# Fitting a nanobody to a DUF6894 surface

How do you cover an oily patch when charges crowd around it? That was the problem posed by the DUF6894 domain-containing protein of Tianweitania sediminis, where hydrophobic side chains from strands and helices lay among acidic ones. Burying the first kind is generally favorable, while burying the second without a partner is costly.

Target sequence: MPRYFFHIDDGAHLPDHEGHDLPSLKAAQAEALRSAGSILRDADHLIFDLASSWQMAVTDESHRLLFTLRFNADVPSGSIIFRPT

Starting nanobody: QVQLQESGGGLVQAGGSLRLSCAASGSILFMLKMDWDRQAPGKQRELVATITMGGRTEYADSVKGRFTISRDNAKNTVYLQMNSLKPEDTAVYYCNALILGHESPAERYWGQGTQVTVSS

A model of the two together, with the target as the first chain:
């Protein structure tokens, strides 16, 4: 069973040394989405703090980068009117 | 099946230092938030220090400047460095952590506590 590694970089590098065995790349993508969603909900406003962005890089056992999820929140410094078309 | 195990408690003279450790084991993808609480005899449990996954820290006013929370991500371990200890710091110290496991939702886990006694 392939092993996938879910590394986080939010200014502090958080490597996944243990990894997790999953049956396919599709399963690894699903686990990445589930875990990123939990981080966004549960980690006390990380996206809006001084470290305003973070990413999850998923690799295989050979350290090949398979995909990256990137998250950021942009807070305008003044009044900006958003006008959807 | 996550377990938290505290260590480093004991008896120390006022003005001394102790370093508490809280090691997490089991199915851990990330430790999202890690706290040290304490409970003195006859008192309510109070938050002492917190550290987030991203490294943001907060402290109770009574320990600010004397205590430092830190973490070692590779070891899934959280530390509390306690300097300039006072008799009023005497308590059972508990670690707890919000932990995201593999293929499971985030849950909060609690350690059993470690006794810290500061003598005059």
């Amino acid at each position: 069973m392939p092993r996938y590694f879910f590394h986080i970089d939010d200014g502090a590098h958080l490597p996944d040394h243990e990894g997790h065995d999953l049956p396919s790349l599709k399963a690894a993508q699903a686990e990445a989405l589930r875990s990123a969603g939990s981080i966004l909900r549960d980690a006390d406003h990380l996206i809006f703090d001084l470290a305003s962005s973070w990413q999850m890089a998923v690799t295989d056992e050979s350290h090949r980068l398979l995909f990256t999820l990137r998250f950021n929140a942009d807070v305008p410094s003044g009044s900006i009117i958003f006008r959807p078309t | 099946q996550v377990q938290l195990q505290e260590s480093g408690g004991g008896l120390v003279q006022a003005g001394g230092s102790l370093r508490l450790s809280c090691a997490a084991s089991g199915s851990i993808l990330f430790m999202l938030k890690m706290d040290w609480d304490r409970q003195a005899p006859g008192k309510q449990r109070e938050l002492v220090a917190t550290i987030t996954m991203g490294g943001r820290t907060e402290y109770a006013d009574s320990v600010k400047g004397r205590f430092t929370i830190s973490r070692d991500n590779a070891k899934n371990t959280v530390y509390l460095q306690m300097n300039s200890l006072k008799p009023e710091d005497t308590a059972v110290y508990y670690c707890n952590a919000l932990i995201l496991g593999h293929e499971s939702p985030a849950e909060r886990y609690w350690g059993q506590g470690t006794q810290v006694t500061v003598s005059s």

Every structure here, and every gain, loss or tie, was estimated by computation rather than measured. Residues are numbered sequentially along each chain, without an antibody numbering scheme. All swaps were in the binder, and each mutant was built from and compared with the best design so far.

## 1. L32F and S104E

The predicted effect of L32F with S104E was negative. In CDR1, L32 had grazed target S38, I39 and D42, while the backbone of S104, in CDR3, hydrogen-bonded to target R34. The mutant could not be placed reliably, so neither the added bulk nor the added charge could be singled out.

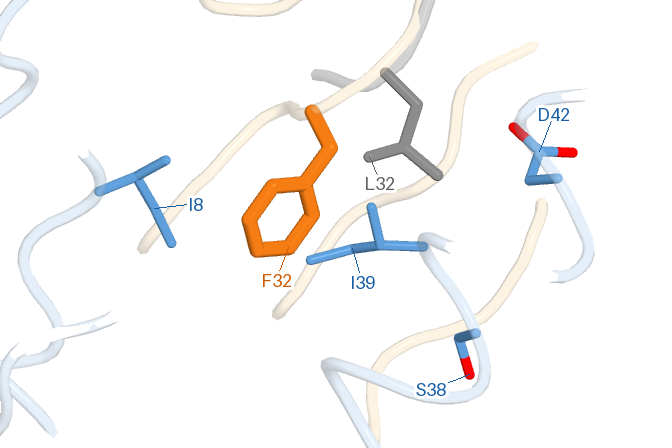
L32F beside target I8, S38, I39 and D42, with the old side chain gray, the new one orange and target residues blue. The close-ups each come from a single predicted structure, whose polar contacts are dashed; the text counts only contacts that most of the models share.

## 2. S104R

Alone, S104R had a neutral predicted effect. Arginine kept serine's hydrogen bond to target R34. That bond used the binder's backbone, which probably explained why such a different side chain was tolerated.

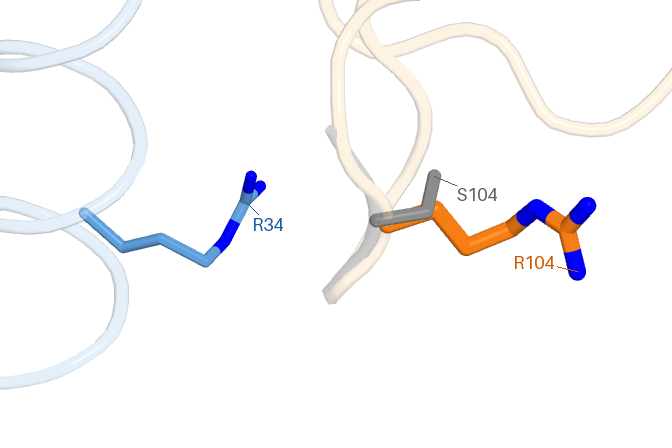
S104R with target R34.

## 3. F30L and T52R

For F30L with T52R, the predicted effect was also neutral. Leucine in CDR1 lay against target I8 and I39, as phenylalanine had. In CDR2, T52 had no lasting partner, whereas arginine formed a salt bridge with target D44 and touched L46. Binder M53 traded target L14 for D10 and W54. The new contacts brought no net benefit, and neither swap was kept.

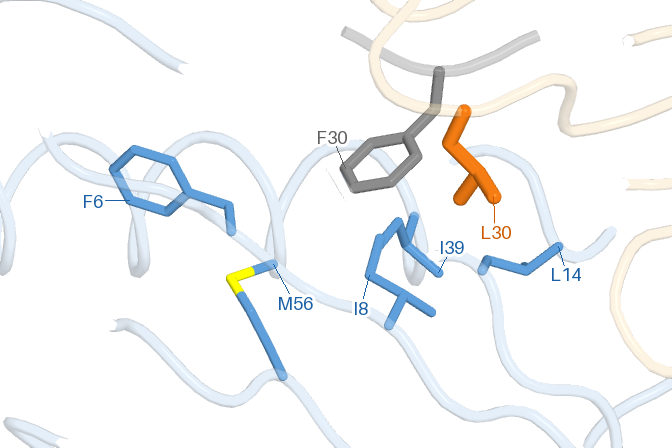
F30L among target F6, I8, L14, I39 and M56.

## 4. R56H and L98Y

Together, R56H and L98Y had a negative predicted effect. R56 in CDR2 had formed a salt bridge with target D49, and L98 in CDR3 had rested against target D42. No dependable complex emerged. Histidine, mostly uncharged, would replace that bridge poorly, but the larger tyrosine could equally have been responsible.

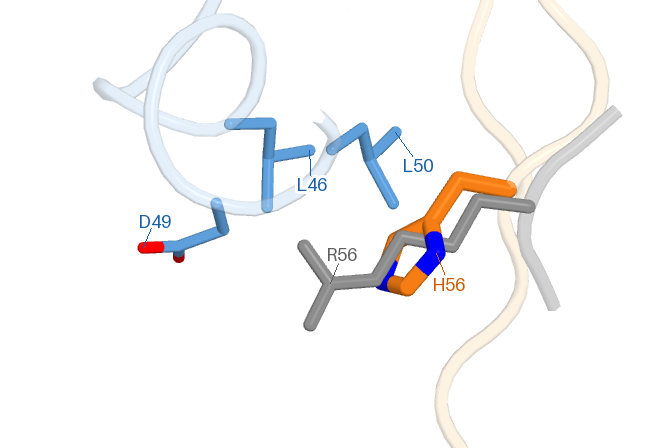
R56H near target L46, D49 and L50.

## 5. L29R and T52S

L29R with T52S gave a negative predicted effect. Binder L29 had leaned on target F6, while T52 had no regular contact. The mutant's position was uncertain. A charge beside that aromatic ring was a plausible cause, though the swaps were not separated.

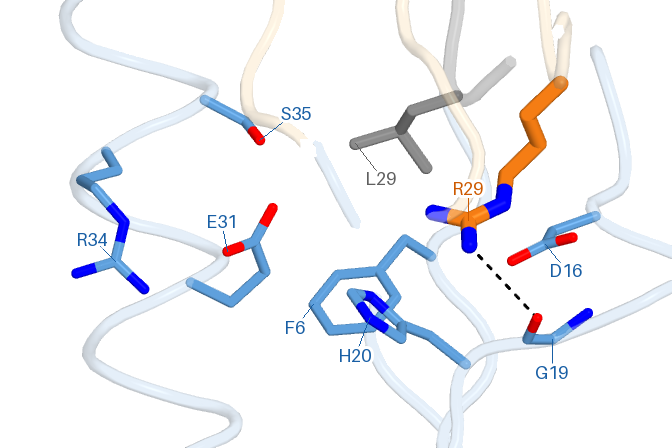
L29R with target F6, D16, H20 and nearby residues.

## 6. L100P

With L100P, the predicted effect was strongly negative. This CDR3 leucine had covered S35 and S38 on a target helix, and the mutant had no trustworthy placement. Proline shortens the side chain and constrains the backbone, so it may have cost both packing and loop shape.

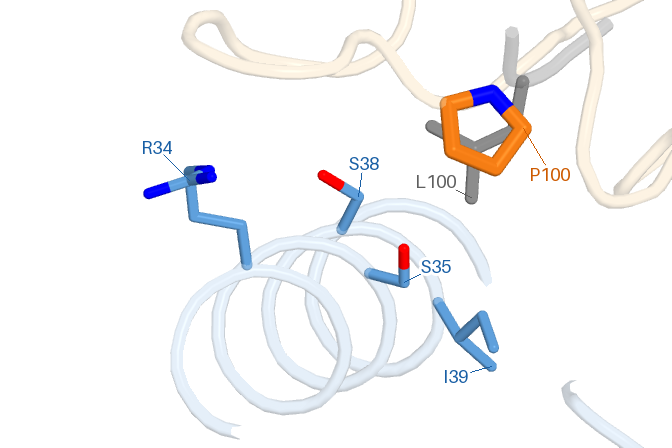
L100P facing target R34, S35, S38 and I39.

## 7. G101R and A106T

The CDR3 swaps G101R and A106T had a positive predicted effect. R101 retained glycine's backbone bond to target R34. A106 had only brushed target D42, but threonine hydrogen-bonded to it, a natural pairing of hydroxyl and carboxylate. Binder L29, L100 and H102 also gained contacts with target D16, I39 and F6, respectively. The credit could not be divided, and both swaps were carried forward.

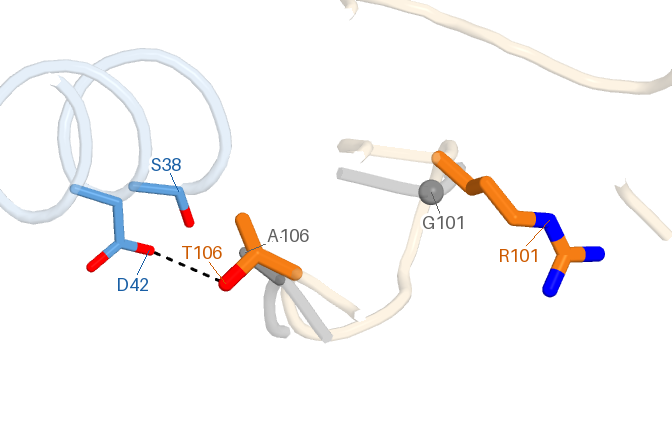
G101R and A106T with target S38 and D42.

## 8. T106L

The predicted effect of T106L was negative. Leucine still touched target D42 but could not hydrogen-bond to it. That suggested the carboxylate needed a polar partner here, and threonine stayed.

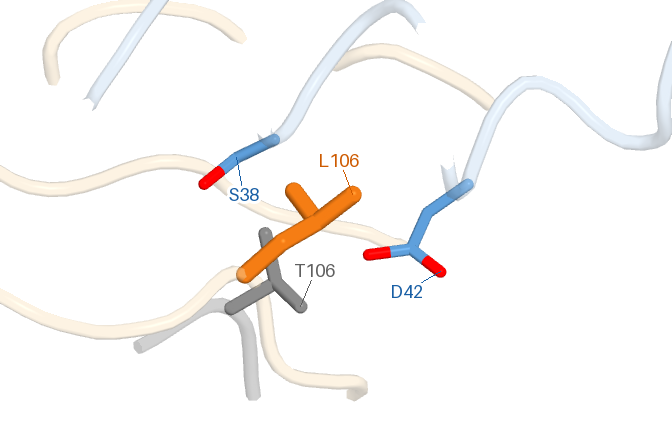
T106L beside target S38 and D42.

## 9. E103G

E103G came out neutral in its predicted effect. The CDR3 glutamate had packed against and hydrogen-bonded to target H20; glycine kept only the backbone bond to target E31. Binder H102 exchanged a hydrogen bond to target E31 for one to D16, and binder S27 gained one to target E18. These shifts may have offset the loss, but the swap was not adopted here.

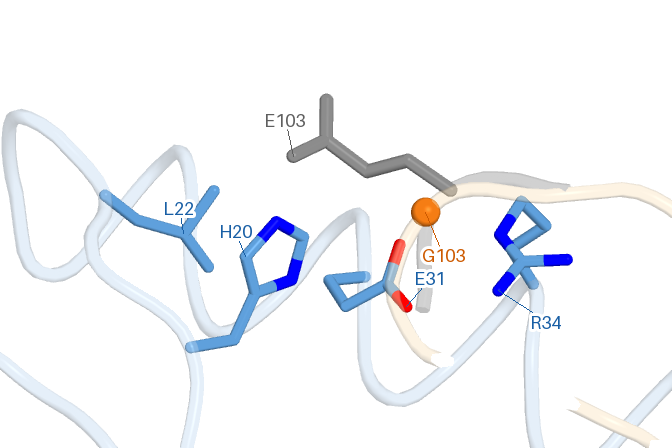
E103G near target H20, L22, E31 and R34.

## 10. E103Y

At the same position, E103Y had a negative predicted effect. Tyrosine lay against target H20, L22 and E31 but lost both hydrogen bonds. Since glycine had been tolerated, the backbone bond to E31 looked like the more important loss.

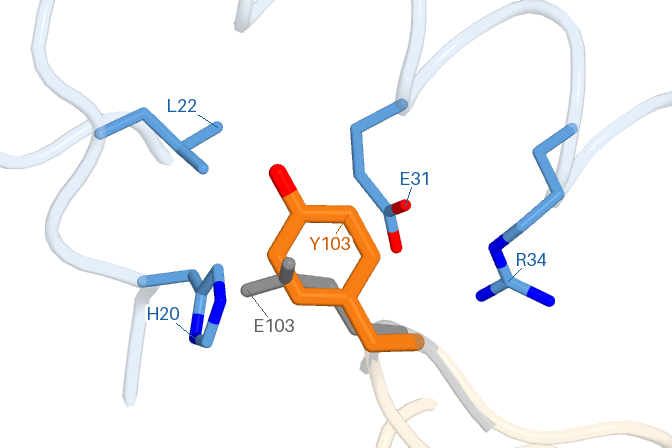
E103Y near target H20, L22, E31 and R34.

## 11. G55R

For G55R, the predicted effect was positive. The CDR2 glycine had no consistent contact, whereas arginine reached target D10 in a salt bridge. Binder M53 also gained contacts with target D10, A43 and W54, although L100 left target S38. Pairing with an acidic loop residue plausibly helped, and R55 joined the best design so far.

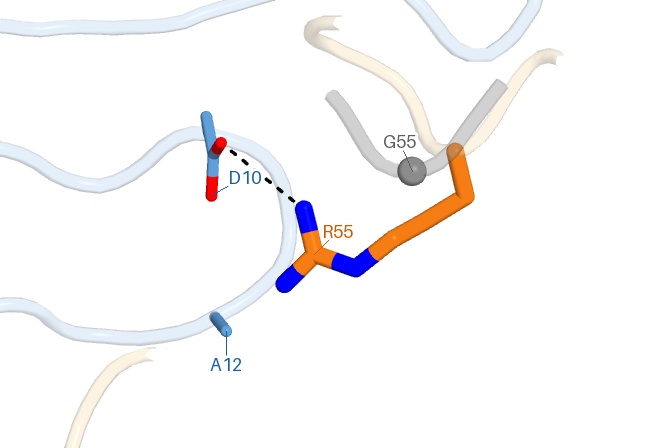
G55R with target D10 and A12.

## 12. L29Y and E103G

Combining L29Y with E103G produced a positive predicted effect. L29 had touched target F6 and I8; tyrosine packed against F6 and D16 and hydrogen-bonded to the F6 backbone. G103 again gave up target H20 while holding the backbone bond to E31. Because E103G had been neutral on an earlier design, tyrosine was the likelier contributor. Both swaps were kept.

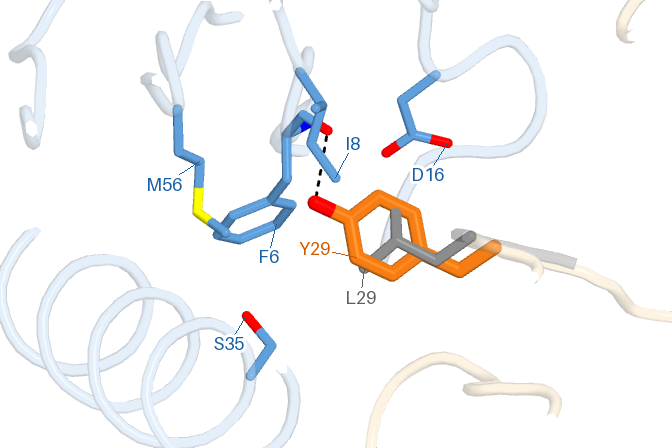
L29Y among target F6, I8, D16, S35 and M56.

## 13. F30L

On its own, F30L had a positive predicted effect. Phenylalanine had by now been contacting target I8 and L14. Leucine touched I8 and I39, and binder M53 took up L14, so the smaller side chain perhaps let the two share the hydrophobic patch better. This swap, neutral earlier alongside T52R in a different background, was carried forward.

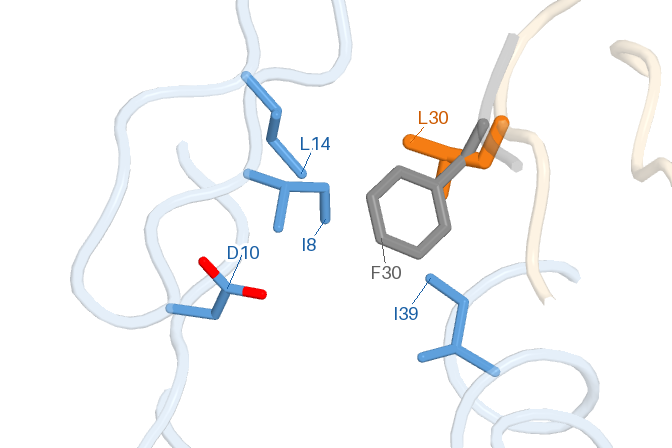
F30L among target I8, D10, L14 and I39.

## 14. S104T

S104T left the prediction essentially unchanged. Threonine preserved the backbone bond to target R34, as arginine had, so serine remained.

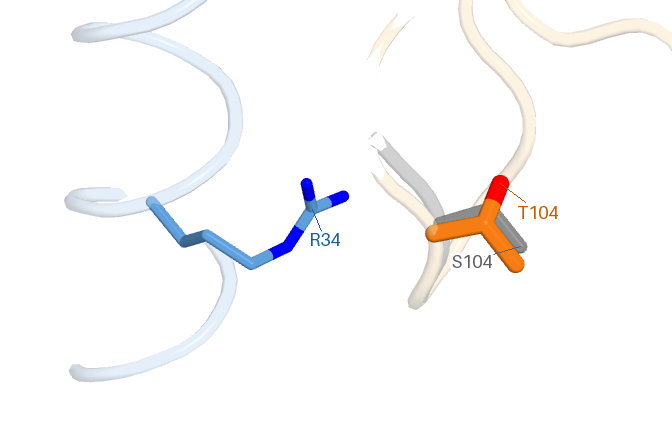
S104T with target R34.

## 15. Y29T

The predicted effect of Y29T was strongly negative. Tyrosine's packing on target F6 and D16 and its bond to the F6 backbone vanished, and threonine found no stable partner. Binder L30 also lost target I8, and new contacts elsewhere did not compensate. Threonine was probably too short to reach across this surface.

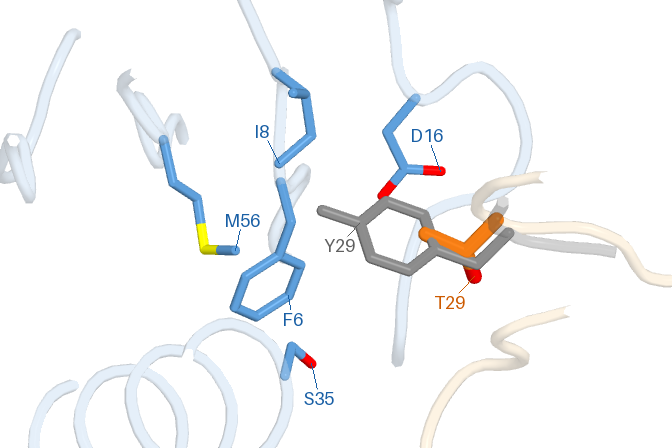
Y29T among target F6, I8, D16, S35 and M56.

## 16. Y29L and E58N

For Y29L with E58N, the predicted effect was negative. Leucine touched target F6, I8 and D16 but lacked tyrosine's hydrogen bond. Position 58, in CDR2, had no persistent contact before or after. The missing bond was the likelier explanation, though E58N could not be excluded.

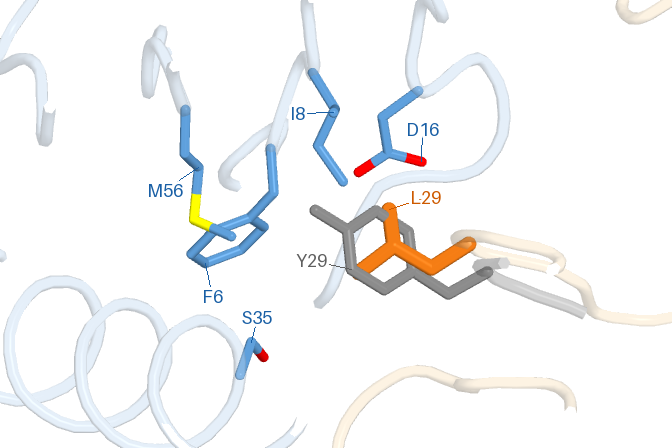
Y29L among target F6, I8, D16, S35 and M56.

## What the predictions favored

The best design overall was mutant 13, carrying L29Y, F30L, G55R, G101R, E103G and A106T. It had a confidently modelled interface, and its predicted advantage over the start was large.

Final nanobody: QVQLQESGGGLVQAGGSLRLSCAASGSIYLMLKMDWDRQAPGKQRELVATITMGRRTEYADSVKGRFTISRDNAKNTVYLQMNSLKPEDTAVYYCNALILRHGSPTERYWGQGTQVTVSS

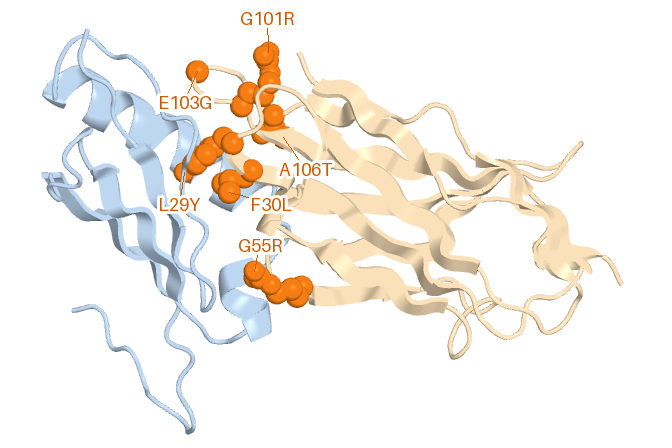
The final complex, with the target pale blue, the binder pale orange and side chains that differ from the start as orange spheres.

The predictions favored flexible hydrophobic side chains over the target's oily patch: binder L30 on I8 and I39, M53 on L14, and L100 along the helix at S35, S38 and I39. At binder position 29 they favored tyrosine, which could both pack against target F6 and bond to its backbone.

The target's acids were best met with polar partners: binder T106 for D42, H102 for D16, S27 for E18 and R56 for D49. Arginine was also favored at binder 55, although its bridge to target D10 was not among the final model's contacts. Binder positions 103 and 104 held target E31 and R34 through their backbones, and glycine and serine sufficed.

The choices to avoid, on these predictions, were proline at binder 100, a short side chain at 29, a bulky aromatic at 103, and a purely hydrophobic residue at 106 against the target's D42.